# Mutating a nanobody against an Actinomycetota histidine kinase

The target was a histidine kinase from an Actinomycetota bacterium, possibly just one domain of it.

Target sequence: MLVEPTEPRERIVLECTRVCDRLRTLNSSRLATIADDTHDIAQRILLLDLRLEGRPVRDLPRLGDEVLEAQLRVVVADLLAVAGPNDDAVLAEAADALTDLRKSLP

Starting nanobody, numbered sequentially along the chain: DVQLVESGGGSVQAGGSLRLSCAASGRTSGIRYMAWFRQAPGKEREFVVAIHRKFGFTSYADSVKGRFTISVDNAKDTVYLQMNSLKPEDTAVYYCAATNSPSTYEEDMQYWGLGTQVTVSS

Here is the predicted structure of the unmutated complex.
């Protein structure tokens, strides 16, 4: 039985799914306890994406807590879309960030 | 209230190394990022590096990538800046900064140290 993927793209997809599934199940009180951490991770993934695109740094808007799952999914999807075959180190960084967020979830 | 105290500045020859420290005290539990900025004579203060206290992500200015390394010791509320392969253009006052903001722009820094002088001679 395979345990965990080692390929960065597969890791990112798995960890993003785990985080988003858990975020969807949290009530507003519990979501609030992890909201800033979730935003910080999504902001980091946006910065990695912008770095690969050669675009200027920009802030991820801080909207309501209820949109954090969607924001995270978008920045992850964008990163996966722009990353090429030489970007495994950047992808591993994103995967590690998502793992750290997952381990912080209530 | 948070106080930041830098140390470790000094004079070195080009190619040399220095290690700066910044000790934070007071109500440090809310700090999300700690950062180093620097200001050379006659220039605007510029970003050098930031680190996320909880997750450890780092962002470096292009001019220092590969030469400078930031680290954090959360038990001591202290960040360190290891500066290797120093160049005369690294000469500046180095300021420690900290913020509870999600961004690390200079205007988002809430707390600042008084700075420590670094001088790199050719």
């Amino acid at each position: 039985m395979l345990v965990e993927p080692t390929e960065p793209r597969e890791r990112i997809v798995l960890e993003c799914t785990r985080v988003c599934d858990r975020l969807r199940t949290l009530n507003s009180s519990r979501l609030a306890t992890i909201a800033d951490d979730t935003h910080d991770i999504a902001q980091r993934i946006l910065l990695l994406d912008l770095r690969l695109e050669g675009r200027p740094v920009r802030d991820l808007p801080r909207l309501g807590d209820e949109v954090l799952e969607a924001q995270l999914r978008v920045v992850v999807a964008d990163l996966l879309a722009v990353a090429g075959p030489n970007d495994d180190a950047v992808l591993a960084e994103a995967a590690d960030a998502l793992t750290d967020l997952r381990k912080s979830l209530p | 209230d948070v106080q930041l105290v830098e140390s470790g500045g000094g004079s070195v020859q080009a190619g040399g190394s220095l290690r700066l420290s910044c000790a934070a005290s007071g109500r440090t539990s809310g700090i999300r990022y700690m950062a180093w900025f620097r200001q050379a004579p006659g220039k605007e203060r510029e970003f050098v590096v930031a680190i996320h206290r909880k997750f450890g992500f780092t962002s470096y200015a292009d001019s220092v990538k590969g030469r400078f390394t930031i680290s954090v010791d959360n038990a001591k509320d202290t960040v360190y800046l290891q500066m290797n392969s120093l160049k005369p253009e690294d000469t500046a006052v180095y300021y420690c900064a900290a913020t509870n903001s999600p961004s690390t722009y200079e205007e988002d820094m809430q707390y600042w140290g008084l700075g420590t002088q670094v001088t790199v001679s050719s």

All structures, and all judgments of whether a mutation strengthened, weakened or preserved binding, were computed rather than measured.

## Step 1: D108N

After D108N, the binder was predicted to bind more tightly than the starting design. This CDR3 position made no steady contact with the target as either aspartate or asparagine, so the contacts do not explain the gain. The variant became the parent sequence, the best design so far and the basis for the next mutation.

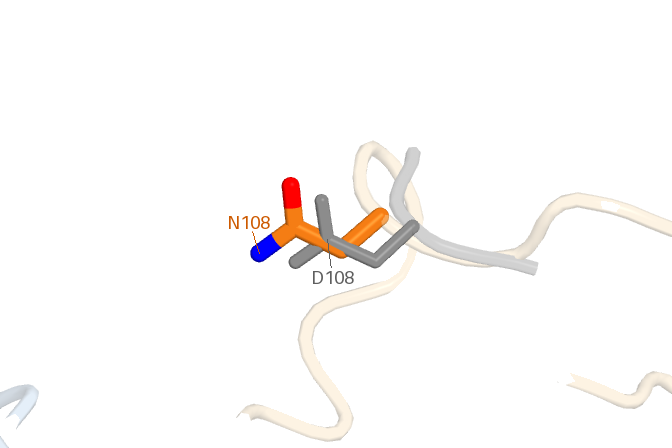
D108N, with no target residue near enough to draw; close-ups show the old side chain in gray, the new one in orange and target residues in blue. Only one of the repeated predictions is pictured each time, with dashes for its possible hydrogen bonds; the description keeps to bonds found in a majority of the models.

## Step 2: P102F

For the P102F variant, predicted affinity improved. In CDR3, proline had rested against target H39, whereas phenylalanine reached target L47 and V57, plausibly covering their nonpolar surface with its ring. CDR1 adjusted too: binder R32 traded a hydrogen bond to the target D36 backbone for a salt bridge with D37, and binder Y33 settled against target D40 and hydrogen-bonded to it. The mutation was kept.

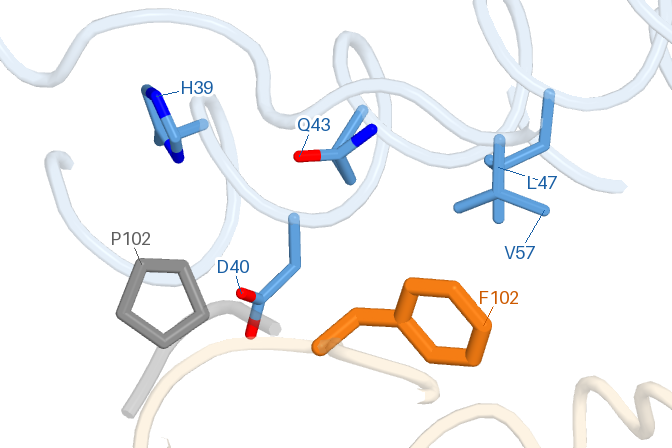
P102F with target H39, D40, Q43, L47 and V57.

## Step 3: R32A

R32A gave a binder that was likely far looser than the parent sequence. This CDR1 arginine had lain against target D36 and formed salt bridges with D37 and D40, but alanine only grazed D40. The pose shifted, and binder Y33 lost its hold on D40. Removing a positive charge from this acidic helix probably drove the decline, and R32 was retained.

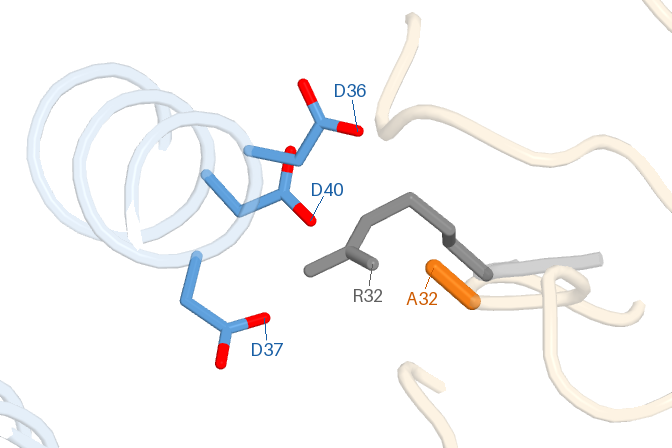
R32A with target D36, D37 and D40.

## Step 4: K54T

Should the binder carry K54T, the prediction went, its affinity would fall sharply. The CDR2 lysine had leaned on target D37 and formed a salt bridge with it. Threonine, short and neutral, made no steady contact, and binder S59 also lost its hydrogen bond to target R44. The acidic patch appeared to favor a long, positive side chain here too, so the lysine stayed.

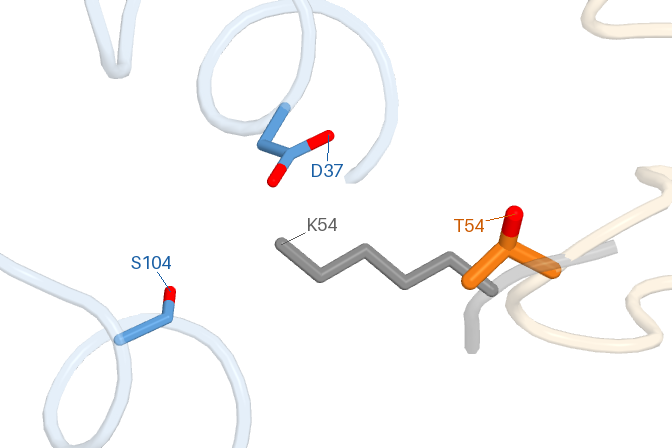
K54T with target D37 and S104.

## Step 5: H52K

After H52K, predicted binding was much weaker. The CDR2 histidine had touched target D40 and hydrogen-bonded to it, while the lysine variant could not be placed reliably on the target. A positive charge beside an aspartate looks attractive, but lysine may have been too long to reproduce that hydrogen bond. The mutation was dropped.

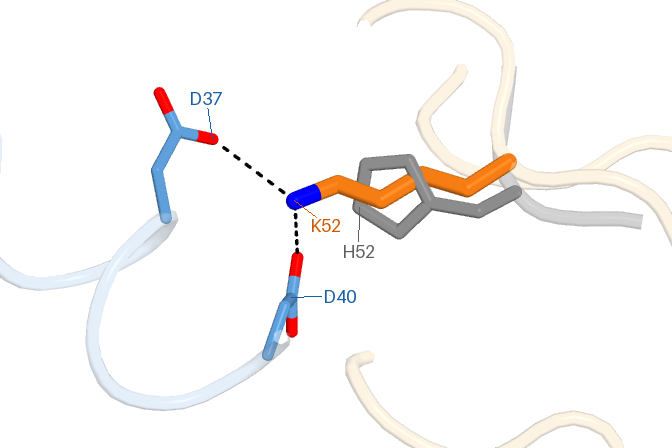
H52K with target D37 and D40.

## Step 6: R32Y

For the R32Y variant, computed affinity declined steeply. No dependable binding arrangement emerged, so tyrosine's contacts were unknown. Although large and able to donate a hydrogen bond, it cannot reproduce arginine's salt bridges to target D37 and D40, which suggested that bulk was no substitute for charge. The parent sequence stood.

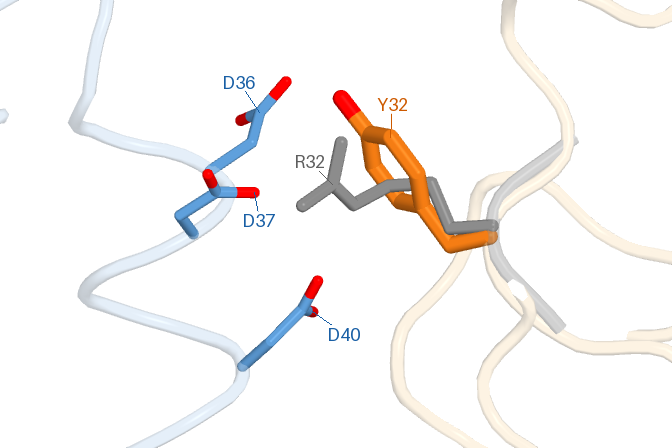
R32Y, overlaid on the parent's pose, with target D36, D37 and D40.

## Step 7: F57N

The F57N variant came out as likely to bind far more loosely than the parent sequence. This CDR2 phenylalanine had lain against target R44, and without it the position of the binder became uncertain. An aromatic face can cover an arginine side chain, something a small amide would probably do poorly. F57 was retained.

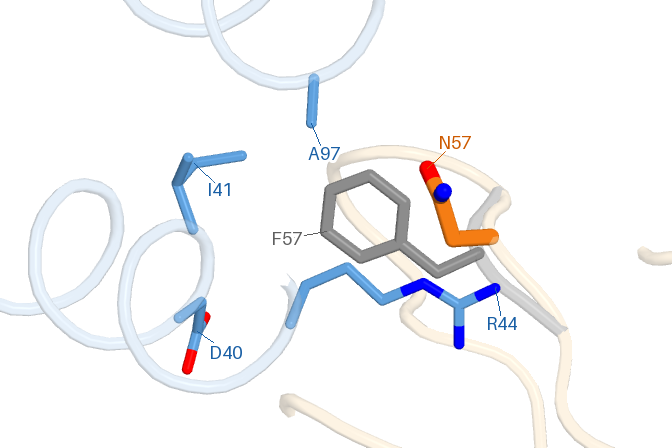
F57N, overlaid on the parent's pose, with target D40, I41, R44 and A97.

## Step 8: H52N

With H52N in place, affinity was expected to rise. Asparagine kept the hydrogen bond to target D40 while giving up histidine's packing against it. Elsewhere, binder F55 gained contact with target D40, F102 with Q43, and S103 formed a hydrogen bond to D59. Binder S59 lost its hydrogen bond to target R44, but binder K65 was no longer close to the like-charged target R51.

Read alongside H52K, this suggested that a compact hydrogen-bonding side chain let its neighbors settle more favorably. H52N joined the parent sequence.

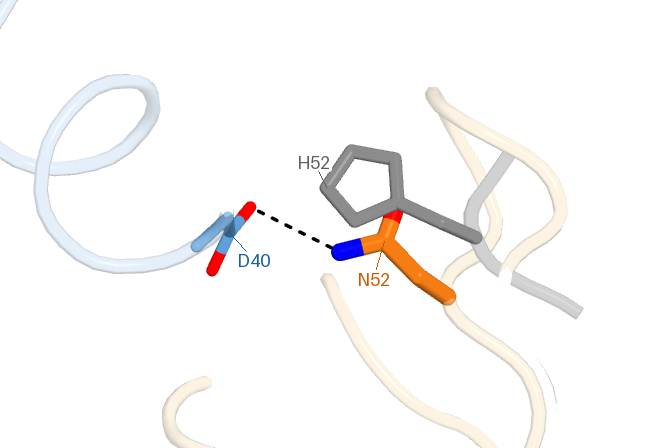
H52N with target D40.

## Step 9: F102R

After F102R, the binder was predicted to hold the target much more loosely. Phenylalanine had contacted target Q43, L47 and V57, whereas arginine lay against H39 and R62. Binder R32 regained its hydrogen bond to the target D36 backbone, but leaving the nonpolar patch and approaching another arginine probably cost more. The mutation was discarded.

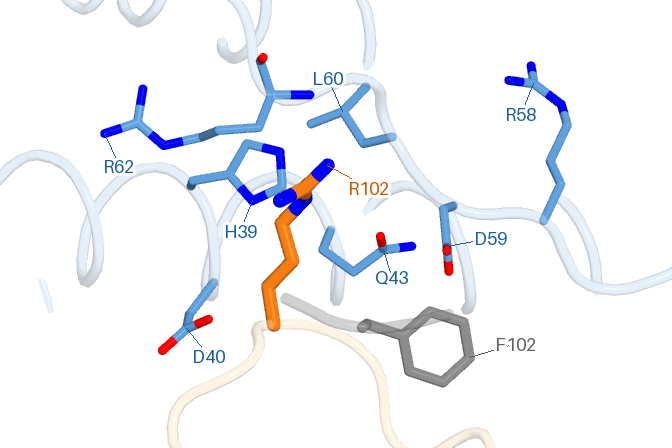
F102R with target H39, D40, Q43, R58, D59, L60 and R62.

## Step 10: F55Y

For the F55Y variant, modelled affinity dropped sharply. The CDR2 phenylalanine had nestled against target D37, D40 and I41, and the tyrosine variant found no reliable placement. The only difference was a hydroxyl group, which may have crowded the site or been buried without a partner. F55 stayed.

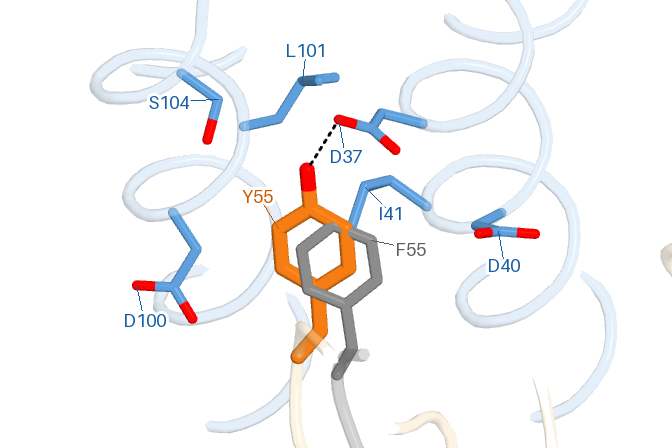
F55Y with target D37, D40, I41, D100, L101 and S104.

## Step 11: S103A

S103A left the binder likely much weaker than the parent sequence. The CDR3 serine had hydrogen-bonded to D59 in a target loop, which alanine merely brushed. Since the mutation removed only a hydroxyl, that hydrogen bond was probably important. The serine was kept.

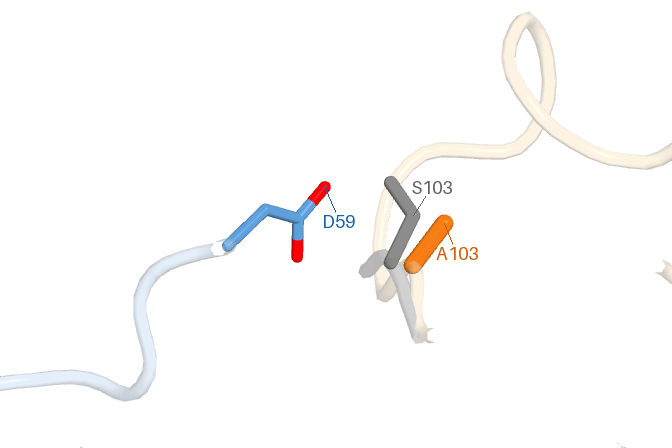
S103A with target D59.

## Step 12: Y33H

If the binder carried Y33H, its affinity was predicted to fall a long way. The CDR1 tyrosine had both touched and hydrogen-bonded to target D40, which the shorter histidine hardly reached. Binder R32 swapped its salt bridge with target D37 for one with D36, and binder F102 moved from target Q43 and L47 toward H39 and R62. Tyrosine's reach seemed to help hold these loops in place, and it was retained.

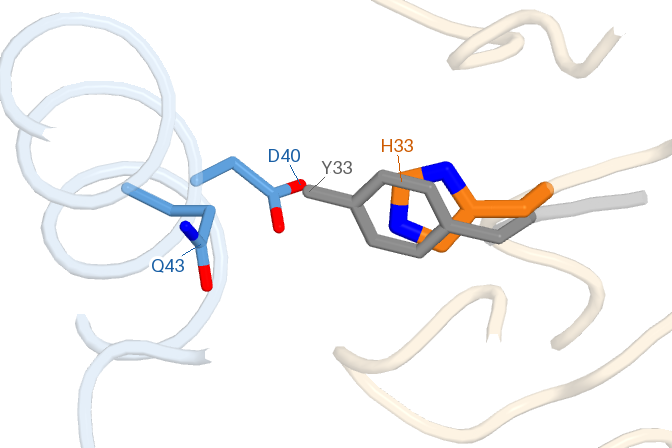
Y33H with target D40 and Q43.

## Step 13: F57D

After F57D, computed binding was far weaker. In this parent sequence the ring contacted target I41, R44 and A97, while the aspartate variant gave no trustworthy complex. Aspartate might in principle have paired with R44, but it removed nonpolar surface and brought a negative charge near target D40. The mutation was set aside.

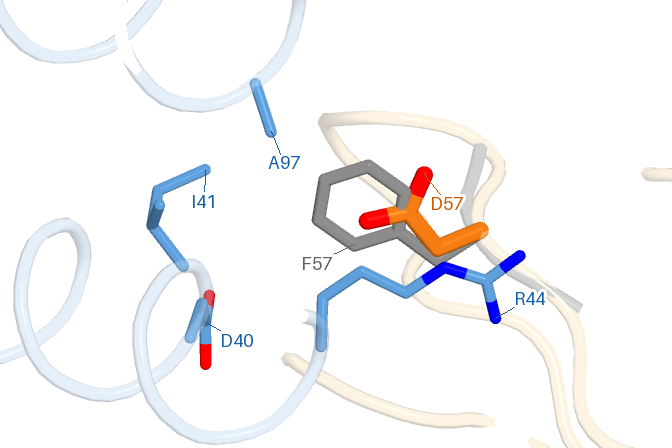
F57D, overlaid on the parent's pose, with target D40, I41, R44 and A97.

## Step 14: S103D

For the S103D variant, predicted affinity declined greatly, and the binder's placement was uncertain. Serine could donate a hydrogen bond to target D59, whereas a charged aspartate cannot and would be expected to repel it. Together with S103A, this pointed to a need for a donor, so the parent sequence was unchanged.

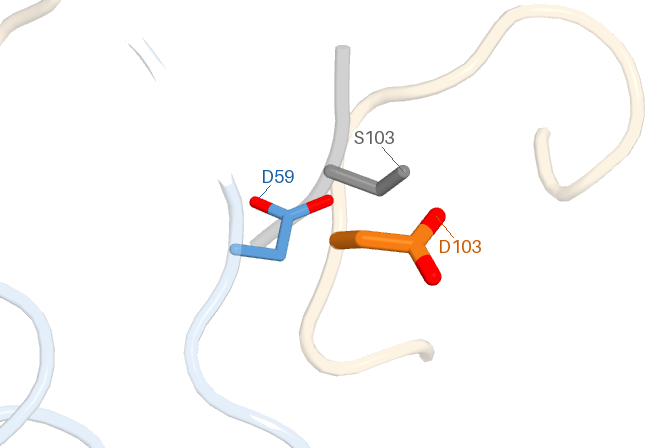
S103D with target D59.

## Step 15: R32S

The R32S variant was judged likely to bind far less tightly than the parent sequence, and it could not be positioned with confidence. Serine is polar but has neither the length nor the charge with which arginine had engaged target D36, D37 and D40. Polarity alone appeared insufficient, and R32 remained.

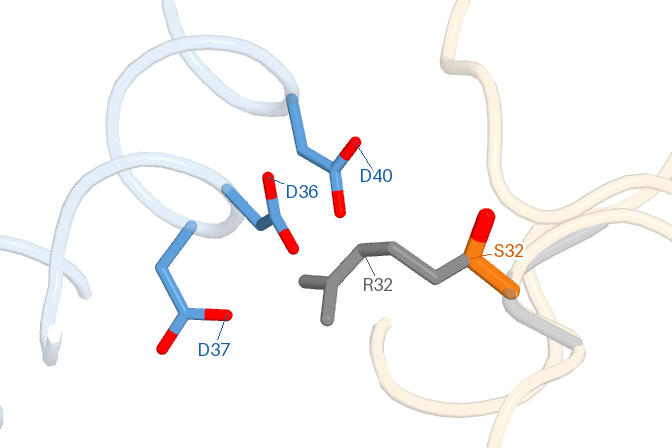
R32S, overlaid on the parent's pose, with target D36, D37 and D40.

## Step 16: S59A

Should the binder carry S59A, its affinity was expected to rise. Having lost its hydrogen bond in step 8, this CDR2 serine only skimmed target R44 and L47. Alanine sat against L47 and V57, and the binder's framework residue F47 also reached V57. Binder F57 exchanged target I41 for D40 and L47, binder F102 left L47, and binder T58 lost its backbone hydrogen bond to R44.

Unlike at S103, the hydroxyl here had no steady partner on the target, so removing it plausibly allowed a closer nonpolar fit. The mutation was carried forward.

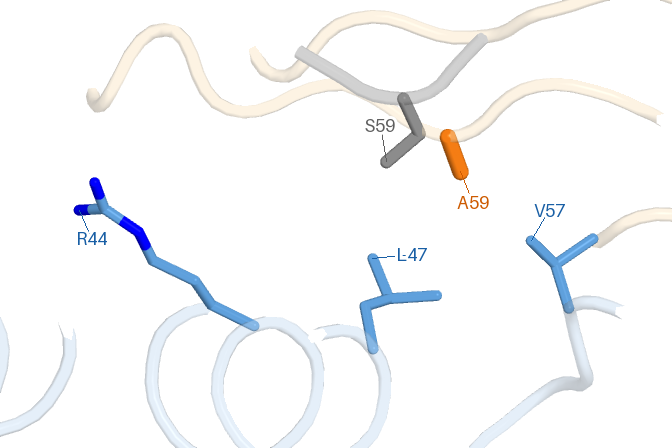
S59A with target R44, L47 and V57.

## Step 17: R32H

After R32H, the binder was predicted to bind much more weakly. Histidine still touched target D36 and D40 and hydrogen-bonded to D40, but the salt bridges to D37 and D40 were gone. Histidine is mostly uncharged at neutral pH, so this result, like those for alanine, tyrosine and serine, implicated the lost charge. R32 was kept.

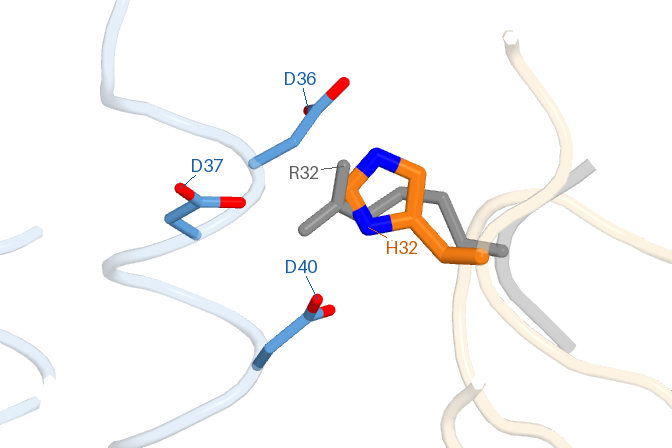
R32H with target D36, D37 and D40.

## Step 18: F102I

For the F102I variant, computed affinity fell steeply. Phenylalanine now spanned target Q43 and D59, while isoleucine reached only Q43. Hydrophobicity alone was apparently not enough: given the proline and arginine results, the broad, flat ring seemed to matter. The mutation was not adopted.

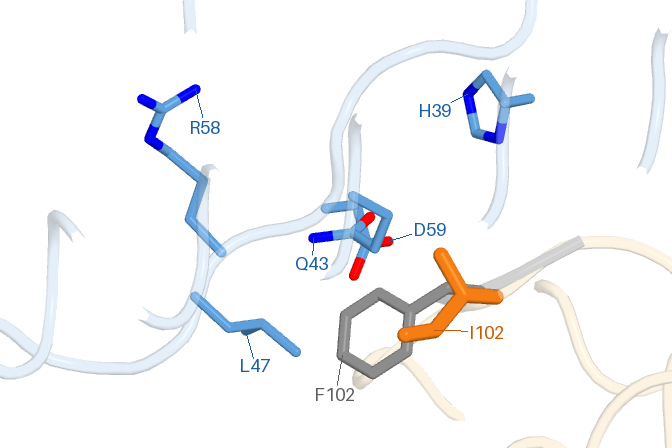
F102I with target H39, Q43, L47, R58 and D59.

## Step 19: F57Q

F57Q produced a binder that was likely far looser than the parent sequence, with no reliable placement on the target. The ring had covered target D40, R44 and L47. Glutamine is longer than asparagine or aspartate yet fared badly too, suggesting that the missing feature was a broad nonpolar face. F57 stayed.

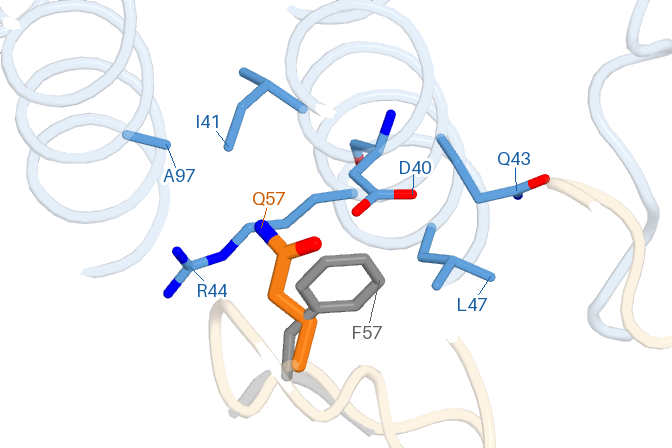
F57Q, overlaid on the parent's pose, with target D40, I41, Q43, R44, L47 and A97.

## The final design

The best design carried D108N+P102F+H52N+S59A. It was predicted to bind far more tightly than the starting nanobody, and its interface was modelled with confidence.

Final sequence: DVQLVESGGGSVQAGGSLRLSCAASGRTSGIRYMAWFRQAPGKEREFVVAINRKFGFTAYADSVKGRFTISVDNAKDTVYLQMNSLKPEDTAVYYCAATNSFSTYEENMQYWGLGTQVTVSS

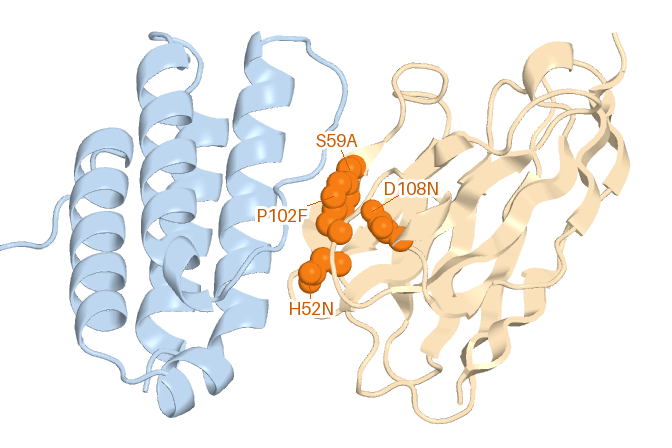
The final complex, with the target in pale blue, the binder in pale orange and the side chains that differ from the start as orange spheres.

## What this target wants from a binder

At the acidic helical patch of target D36, D37 and D40, the predictions favored long, positive side chains at binder R32 and K54, with hydrogen bonds to D40 from Y33 and a compact N52. Charge had to be well placed, since lysine at binder position 52 fared badly.

Around target I41, Q43, R44, L47 and V57, they favored phenylalanines at binder positions 55, 57 and 102 and a small, nonpolar A59, with binder F47 alongside. At target D59 they favored a hydrogen-bond donor, binder S103. Binder T104 and Y105 also contacted D59, while N100 met target D36 and S101 met R62, but these positions were not varied. Binder N108 was favored for reasons the contacts did not reveal.

The predictions argued against neutralizing binder position 32 or 54, shortening Y33, adding a hydroxyl to F55, making position 57 polar, replacing the ring at 102, or putting alanine or an acid at 103.